User: The target is a YCII-related domain-containing protein from Pseudomonadota, possibly just one domain of it, and the binder is a nanobody.

Target sequence: MPWMVETYDKFDCAELRNRIRPAHLDYLEAHKGILLACGAKIDDEGKTASGGLYLLDLETREDAQSFIEQDPFYQEGLFARVFVTRWRKAYLNGFNTLNED

Starting nanobody: QVQLAESGGGLVQAGGSLRLSCAASGRPLSNFDMGWFRQAPGKERDFVAGIRSADGSLYYADSVKGRFTITRDNYKNTLYLQMDSLKPEDTAVYYCKGLRQDIETGDIYTVWGQGTLVTVSS

Co-folded model of the target and the binder:
Amino acid sequence: MPWMVETYDKFDCAELRNRIRPAHLDYLEAHKGILLACGAKIDDEGKTASGGLYLLDLETREDAQSFIEQDPFYQEGLFARVFVTRWRKAYLNGFNTLNED
Amino acid sequence: QVQLAESGGGLVQAGGSLRLSCAASGRPLSNFDMGWFRQAPGKERDFVAGIRSADGSLYYADSVKGRFTITRDNYKNTLYLQMDSLKPEDTAVYYCKGLRQDIETGDIYTVWGQGTLVTVSS
Repeated sequence: MPWMVETYDKFDCAELRNRIRPAHLDYLEAHKGILLACGAKIDDEGKTASGGLYLLDLETREDAQSFIEQDPFYQEGLFARVFVTRWRKAYLNGFNTLNED
Repeated sequence: QVQLAESGGGLVQAGGSLRLSCAASGRPLSNFDMGWFRQAPGKERDFVAGIRSADGSLYYADSVKGRFTITRDNYKNTLYLQMDSLKPEDTAVYYCKGLRQDIETGDIYTVWGQGTLVTVSS
């Protein structure tokens, strides 16, 4: 049962983000089996991030909350806001997933 | 290259209002994370309010929430800070800041204005 996590970075934390990003990427790779998708929300020029979007294949809200809390970005205080929302798959990678349980 | 110029500072009585402007030249403000910072005498420069370039989301320091409003006018290429219910503690030089980051390379570009003085008398 998927969960969507949307994050918003604290303002003026570009240097912090740079420092933590390698550990964040290692964390994502270690958990890729539950990542339906994830990425940074970026400006129209494709450069500056404001936060992230994660689509997690996890059972409960508590599991999704625990996942984001273990992200190095969270641990080091990058996020100003974090939202966890139950998400229903309809299409994933161009495939209709509405008949999946 | 972008250059920033603040204006609108001055002397105001406690409880009063001021609007600060930050005019940008050279590049659109919409390409930058834009913010206001302030520095009181003997203190470090503190964050006041900001707008993210990516999604327009707004950020406020706890000390100014509900009293200050940041806005951006893309047509005039100008950032504003509306300051209401001013207190003596708001006395500071106010600075406009623009920031861009390339999240792939880590490159950071920062520009500051020269500052505008706000004095709030009791």

Where do they meet?

Expert: The site spans the target's loops at K10 to D12 and D43 to A49, nearby strands, and a helix carrying A14 and N18. Numbering runs sequentially along each chain, without an antibody scheme. Every structure and outcome here is computed, and none is measured.

User: Is D33->Q with G35->Y an upgrade over the starting design?

Expert: No, it's a predicted downgrade. In CDR1, Q33 rests against target F11 as the aspartate does. Y35 packs against target F11 and D12 and hydrogen-bonds to D12, but the binder's framework F37 loses both residues. The tyrosine may simply displace an existing contact.

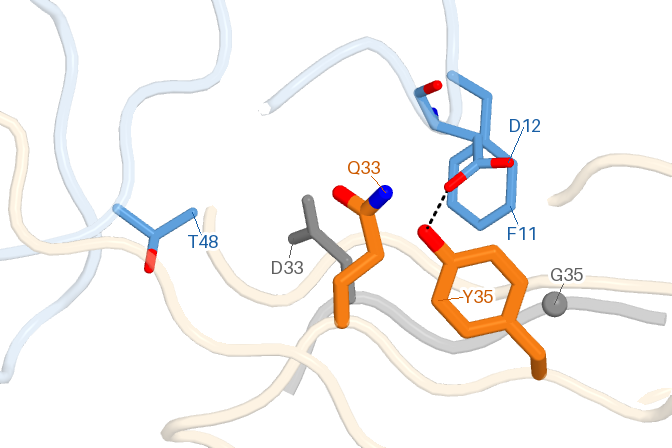
D33->Q and G35->Y beside target F11, D12 and T48, with old side chains gray, new ones orange and target residues blue. Only one of the repeated predictions is pictured each time, with dashes for its possible hydrogen bonds; some don't hold up in repeat predictions, and the text doesn't count them.

User: Does R52->S with I108->T hurt or help binding?

Expert: It hurts badly in the prediction. R52 in CDR2 lies against target F11 and S50 and hydrogen-bonds to the A49 backbone, while I108 in CDR3 covers target A14 and E15. Smaller side chains plausibly weaken both patches, but the mutant has no reliable pose to inspect.

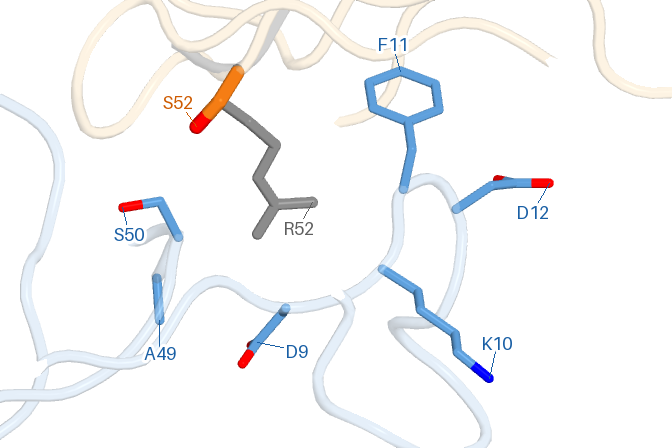
R52->S laid onto the earlier design's pose, near target F11, A49 and S50.

User: Would D33->N with S53->F tighten or loosen the grip?

Expert: Loosen it greatly, as modelled. Binder D33 touches target F11, and S53 in CDR2 grazes target D43 and T48. A phenyl ring may crowd that loop, though the mutant's placement is too uncertain to tell.

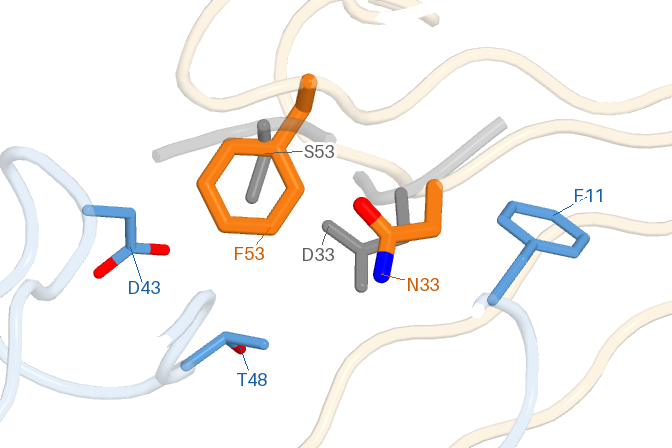
D33->N and S53->F with target F11, D43 and T48.

User: Is D55->Q with E104->W an upgrade?

Expert: Yes, it's a predicted upgrade, and this mutant becomes the incumbent. In CDR2, Q55 trades a salt bridge with target K41 for a hydrogen bond and packing, and keeps the bond to target S50. Binder S53 also gains a hydrogen bond to target D43. Position 104 in CDR3 stays peripheral, brushing target R21 before and G46 after. Shedding two negative charges may suit a site with several acidic residues, but neither change can claim the gain alone.

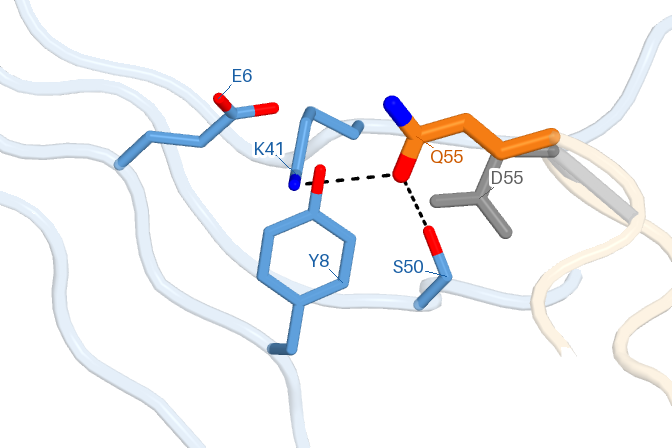
D55->Q with target E6, Y8, K41 and S50.

User: Does N31->S with R52->N hurt or help?

Expert: It's predicted to hurt. S31 in CDR1 keeps the hydrogen bond to target E45, with less packing. N52 still touches target S50, but gives up arginine's contact with F11 and its bonds to the D9 and A49 backbones. Asparagine seems too short to span the gap.

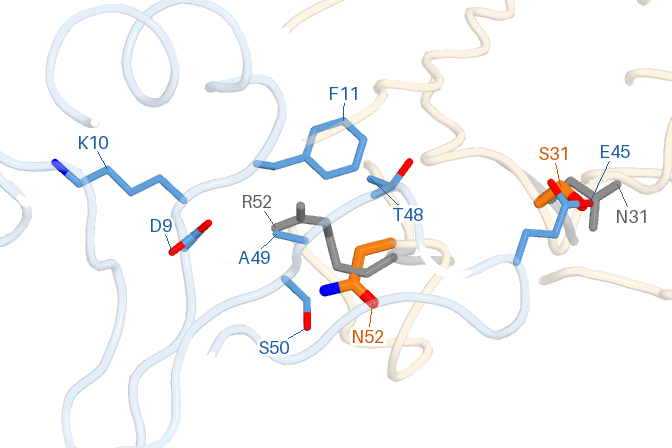
R52->N and N31->S with target D9, F11, E45, A49 and S50.

User: Would N31->S with R100->S tighten or loosen the grip?

Expert: Tighten it, by the prediction, so both changes enter the incumbent. S31 again holds its hydrogen bond to target E45. In CDR3, S100 loses arginine's salt bridge to that glutamate and only skims target K47 and T48. The contacts don't explain the gain.

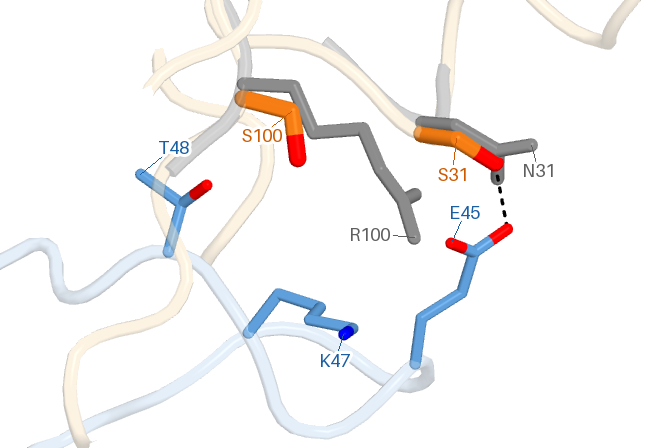
N31->S and R100->S with target E45, K47 and T48.

User: Is D102->F with I103->V an upgrade over the incumbent?

Expert: No, it's a large predicted downgrade. In CDR3, position 102 leans on target K47 either way. V103 gains packing and a backbone bond with K47, but loses isoleucine's contacts with target R17, I42 and R21. The smaller side chain may no longer bridge helix and loop. Binder R27 also ends up near target K47, pairing like charges.

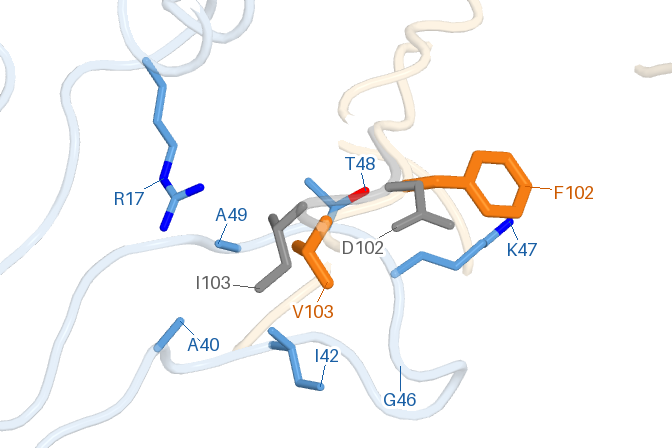
I103->V and D102->F with target R17, I42, K47 and A49.

User: Does R27->G with R52->S hurt or help?

Expert: It hurts computed binding. Glycine removes a CDR1 salt bridge to target E45. S52 hardly reaches target F11 and S50, and loses the hydrogen bonds to the D9, K10 and A49 backbones. Either loss could matter.

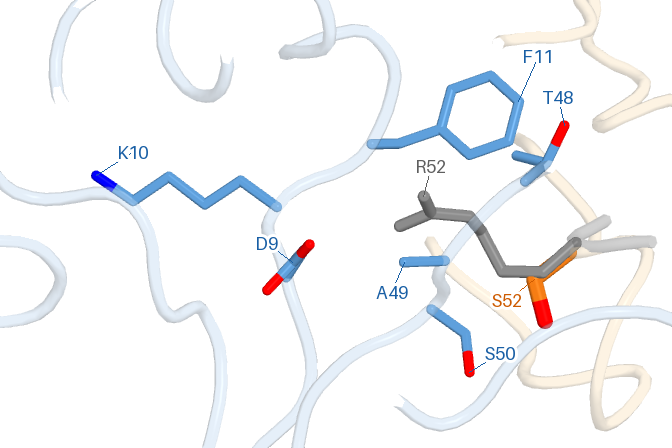
R52->S with target D9, K10, F11, A49 and S50.

User: Would S31->K with G50->S tighten or loosen the grip?

Expert: It's expected to loosen it sharply. Binder S31 hydrogen-bonds to target E45, and G50 in CDR2 sits at the edge of target F11. Lysine looks a natural partner for glutamate, yet no dependable pose emerges. There may be no room for a side chain at 50.

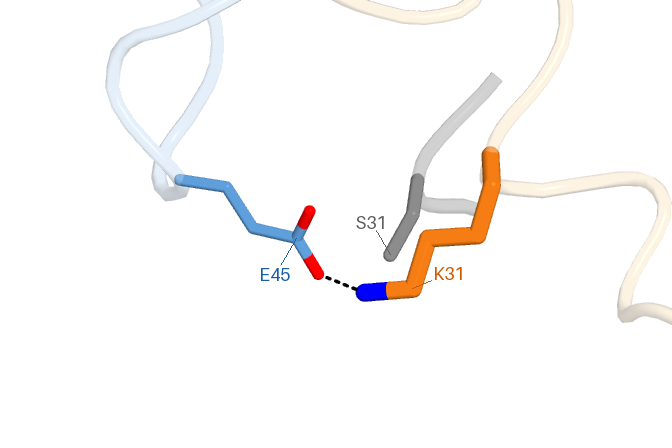
S31->K with target E45.

User: Is S31->N with R52->K an upgrade?

Expert: Yes, a predicted upgrade, and the new incumbent. The restored N31 packs against target E45 in place of serine's hydrogen bond. K52 keeps target F11, S50 and the K10 backbone bond, while dropping the bonds to D9 and A49. Binder Y59 gains contact with target K10. Lysine preserves the length and positive charge that serine and asparagine lack, which may matter more than each individual bond.

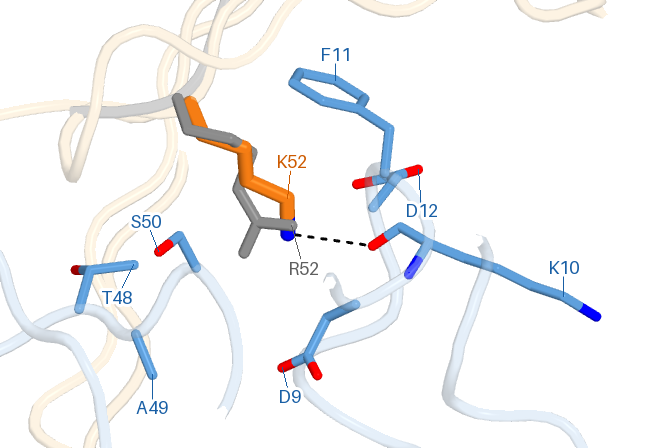
R52->K with target K10, F11 and S50.

User: Does N31->D with G50->S hurt or help?

Expert: It hurts predicted binding severely, leaving no trustworthy pose. Aspartate would put a negative charge where N31 meets target E45, and serine adds bulk where G50 grazes target F11. Both mutants carrying G50->S fare badly, which casts suspicion on it without isolating it.

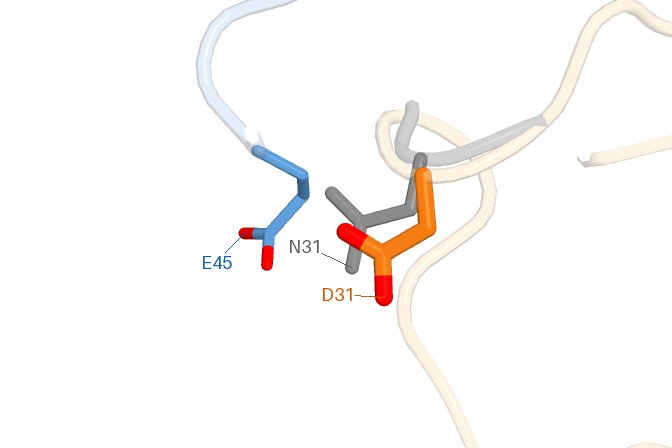
N31->D laid onto the earlier design's pose, near target E45.

User: Would S100->K with I108->L tighten or loosen the grip?

Expert: Loosen it considerably, as modelled. K100 forms a salt bridge with target E45, and binder D102 forms one with target K47. However, L108 keeps only target E15 and loses A14, while binder I103 lets go of target R17 and R21. The new charge pairs apparently can't replace that hold on the helix.

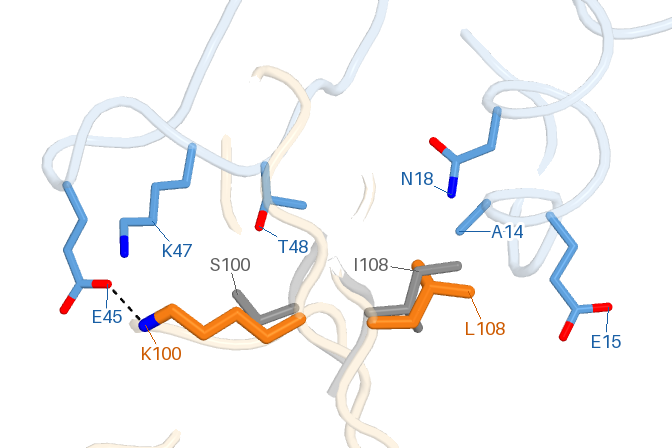
I108->L and S100->K with target A14, E15, E45 and K47.

User: Is A54->R with G106->L an upgrade?

Expert: No, it's a steep predicted downgrade. A54 in CDR2 nestles against target I42, D43 and S50, and the backbone of G106 in CDR3 hydrogen-bonds to target N18. Large side chains may not fit at such close range, though the mutant can't be placed with confidence.

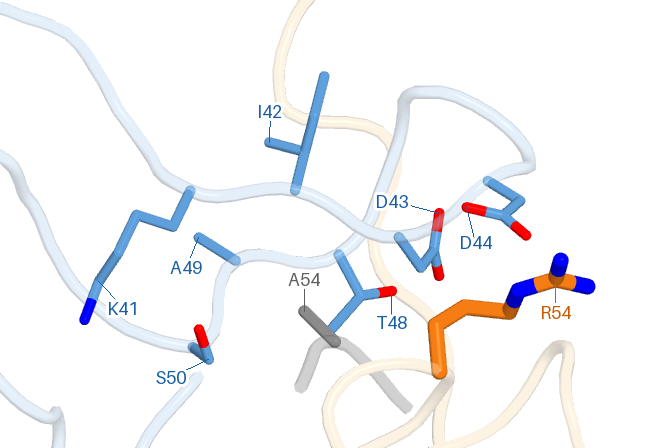
A54->R laid onto the earlier design's pose, near target I42, D43 and S50.

User: Does D33->L with Q55->W hurt or help?

Expert: It's predicted to hurt a great deal. Binder D33 borders target F11, while Q55 hydrogen-bonds to target E6, K41 and S50. Tryptophan can't reproduce an amide's mix of donor and acceptor, which is one possible cause, but there is no convincing pose to check.

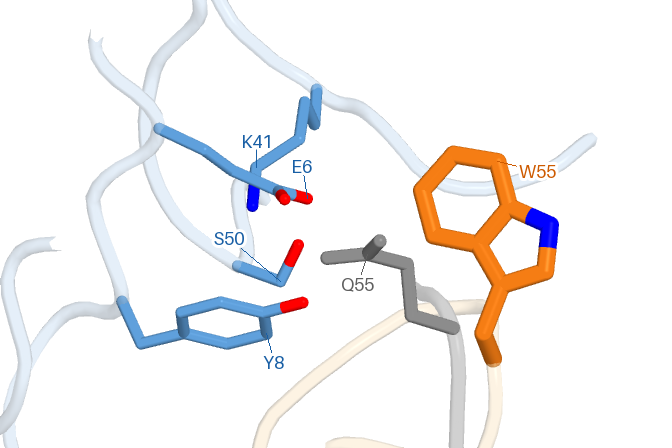
Q55->W laid onto the earlier design's pose, near target E6, Y8, K41 and S50.

User: Would S53->G with A54->S tighten or loosen the grip?

Expert: Loosen it markedly, in the prediction. G53 loses serine's hydrogen bond and packing with target D43. S54 gains a bond to target S50 but leaves the hydrophobic I42. Binder K52 and Q55 also lose their bonds to target K10 and E6, respectively, suggesting that CDR2 as a whole sits less well.

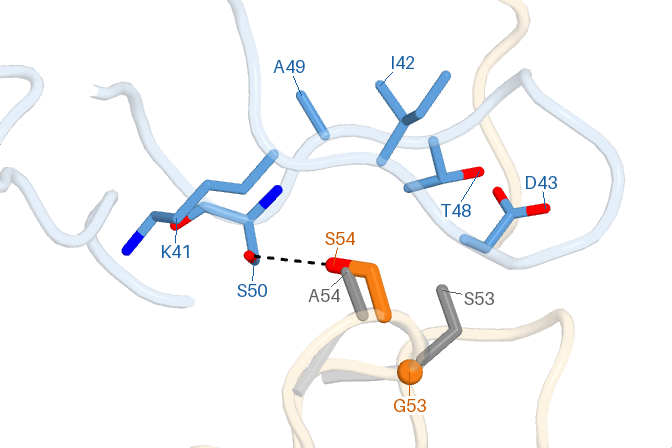
A54->S and S53->G with target I42, D43 and S50.

User: Is Q55->A with Y59->V an upgrade?

Expert: No, it's a major computed downgrade. Alanine abandons the hydrogen bonds to target E6, K41 and S50. Also in CDR2, V59 still touches target F11 but loses tyrosine's packing against D9 and K10 and its bond to the D9 backbone. Both replacements probably lack the necessary reach and polar tip.

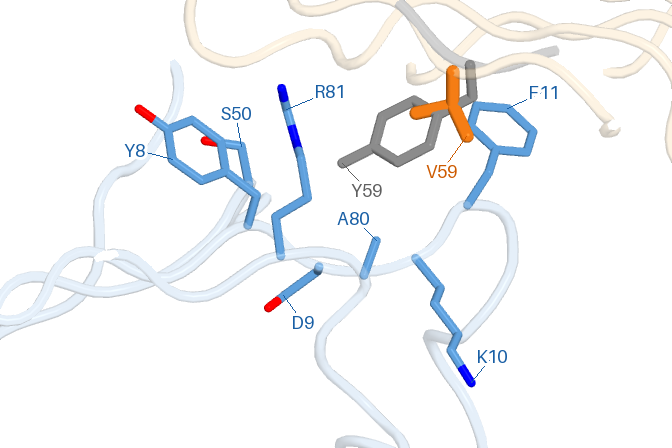
Y59->V with target D9, K10 and F11.

User: Does Y59->I with G106->T hurt or help?

Expert: It hurts substantially, as modelled. I59 retains target K10 and F11 but has no hydroxyl for the D9 backbone. T106 keeps the backbone bond to target N18 and adds packing there. Meanwhile binder S53, A54 and I103 lose packing against target D43, S50 and R17, respectively, so the disturbance seems to spread.

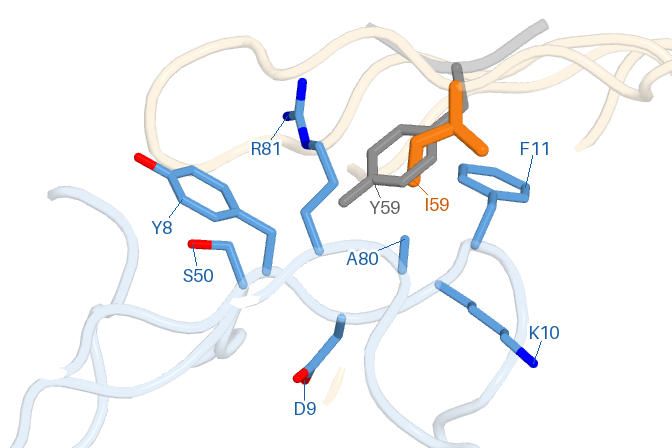
Y59->I with target D9, K10 and F11.

User: Would K97->R with D102->R tighten or loosen the grip?

Expert: The predicted grip is much looser. In CDR3, R97 preserves the salt bridge to target D12. R102 still touches target K47, but now sets positive against positive. Binder W104 gains contact with target G46, while I103 loses packing against target I42 and K47. Repulsion at 102 is a reasonable suspect, though the changes aren't separated.

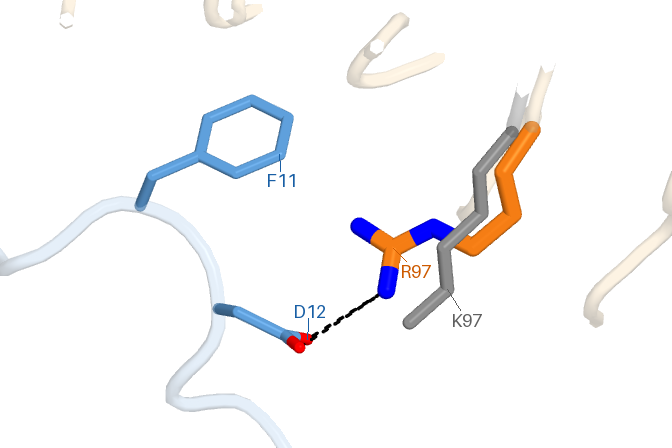
K97->R with target F11 and D12.

User: Is K52->R with I103->L an upgrade?

Expert: No, it's a predicted downgrade. R52 keeps target F11 and S50 and bonds to the D9 and A49 backbones instead of K10, while binder Y59 loses packing against target D9. L103 only brushes target R17, I42, K47 and A49, where isoleucine sits snugly, and its backbone bonds to R21 and K47 disappear. The two residues are the same size, so shape may be what counts.

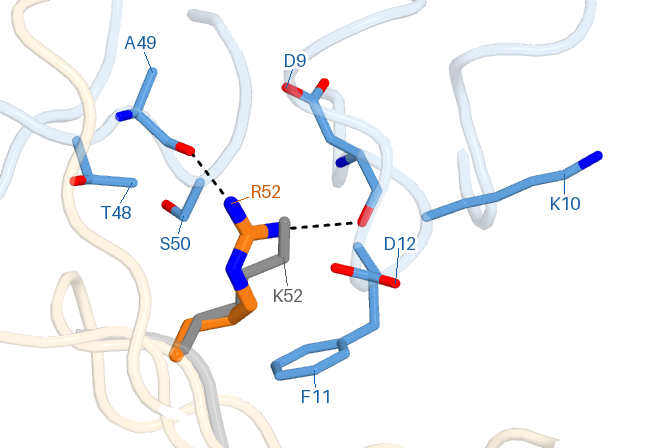
K52->R with target D9, K10, F11, A49 and S50.

User: Which design is best overall?

Expert: The incumbent, carrying R52->K, D55->Q, R100->S and E104->W, with position 31 back at asparagine. It is predicted to bind far better than the starting nanobody, and its interface is modelled with confidence.

Final sequence: QVQLAESGGGLVQAGGSLRLSCAASGRPLSNFDMGWFRQAPGKERDFVAGIKSAQGSLYYADSVKGRFTITRDNYKNTLYLQMDSLKPEDTAVYYCKGLSQDIWTGDIYTVWGQGTLVTVSS

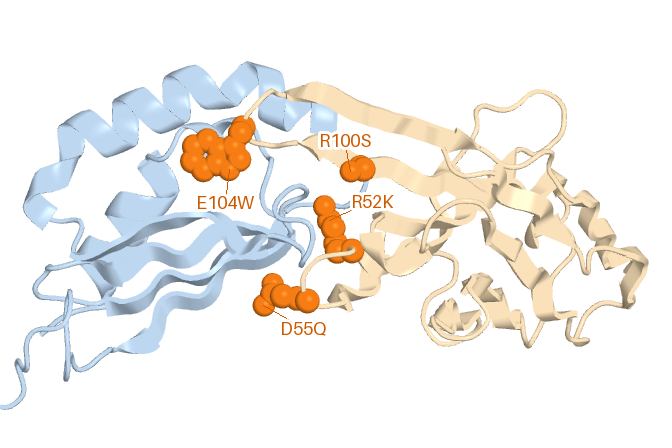
The final complex, with the target pale blue, the binder pale orange and the side chains that differ from the start as orange spheres.

User: What does this target want from a binder?

Expert: The changes come in pairs, so preferences at single positions are inferences. The predictions favor surrounding target F11 with the binder's aromatic F37, F47 and Y59, with the tyrosine also bonding to the target backbone. They favor a long, positive side chain at binder 52, lysine in the best design, and K97 opposite target D12.

In CDR2, they favor a small hydrogen-bonding serine at 53, a compact alanine at 54, and glutamine at 55 to reach target E6, K41 and S50. In CDR3, they favor isoleucine at 103 and 108 against the target helix, while binder Q101 links target N18 and T48.

They discourage shortening binder 52 or 59, adding bulk at 50, 53, 54 or 106, and placing like charges opposite target E45 or K47. Extra salt bridges are no guarantee of better predicted binding, and keeping the close fit across the helix and both loops appears to matter more.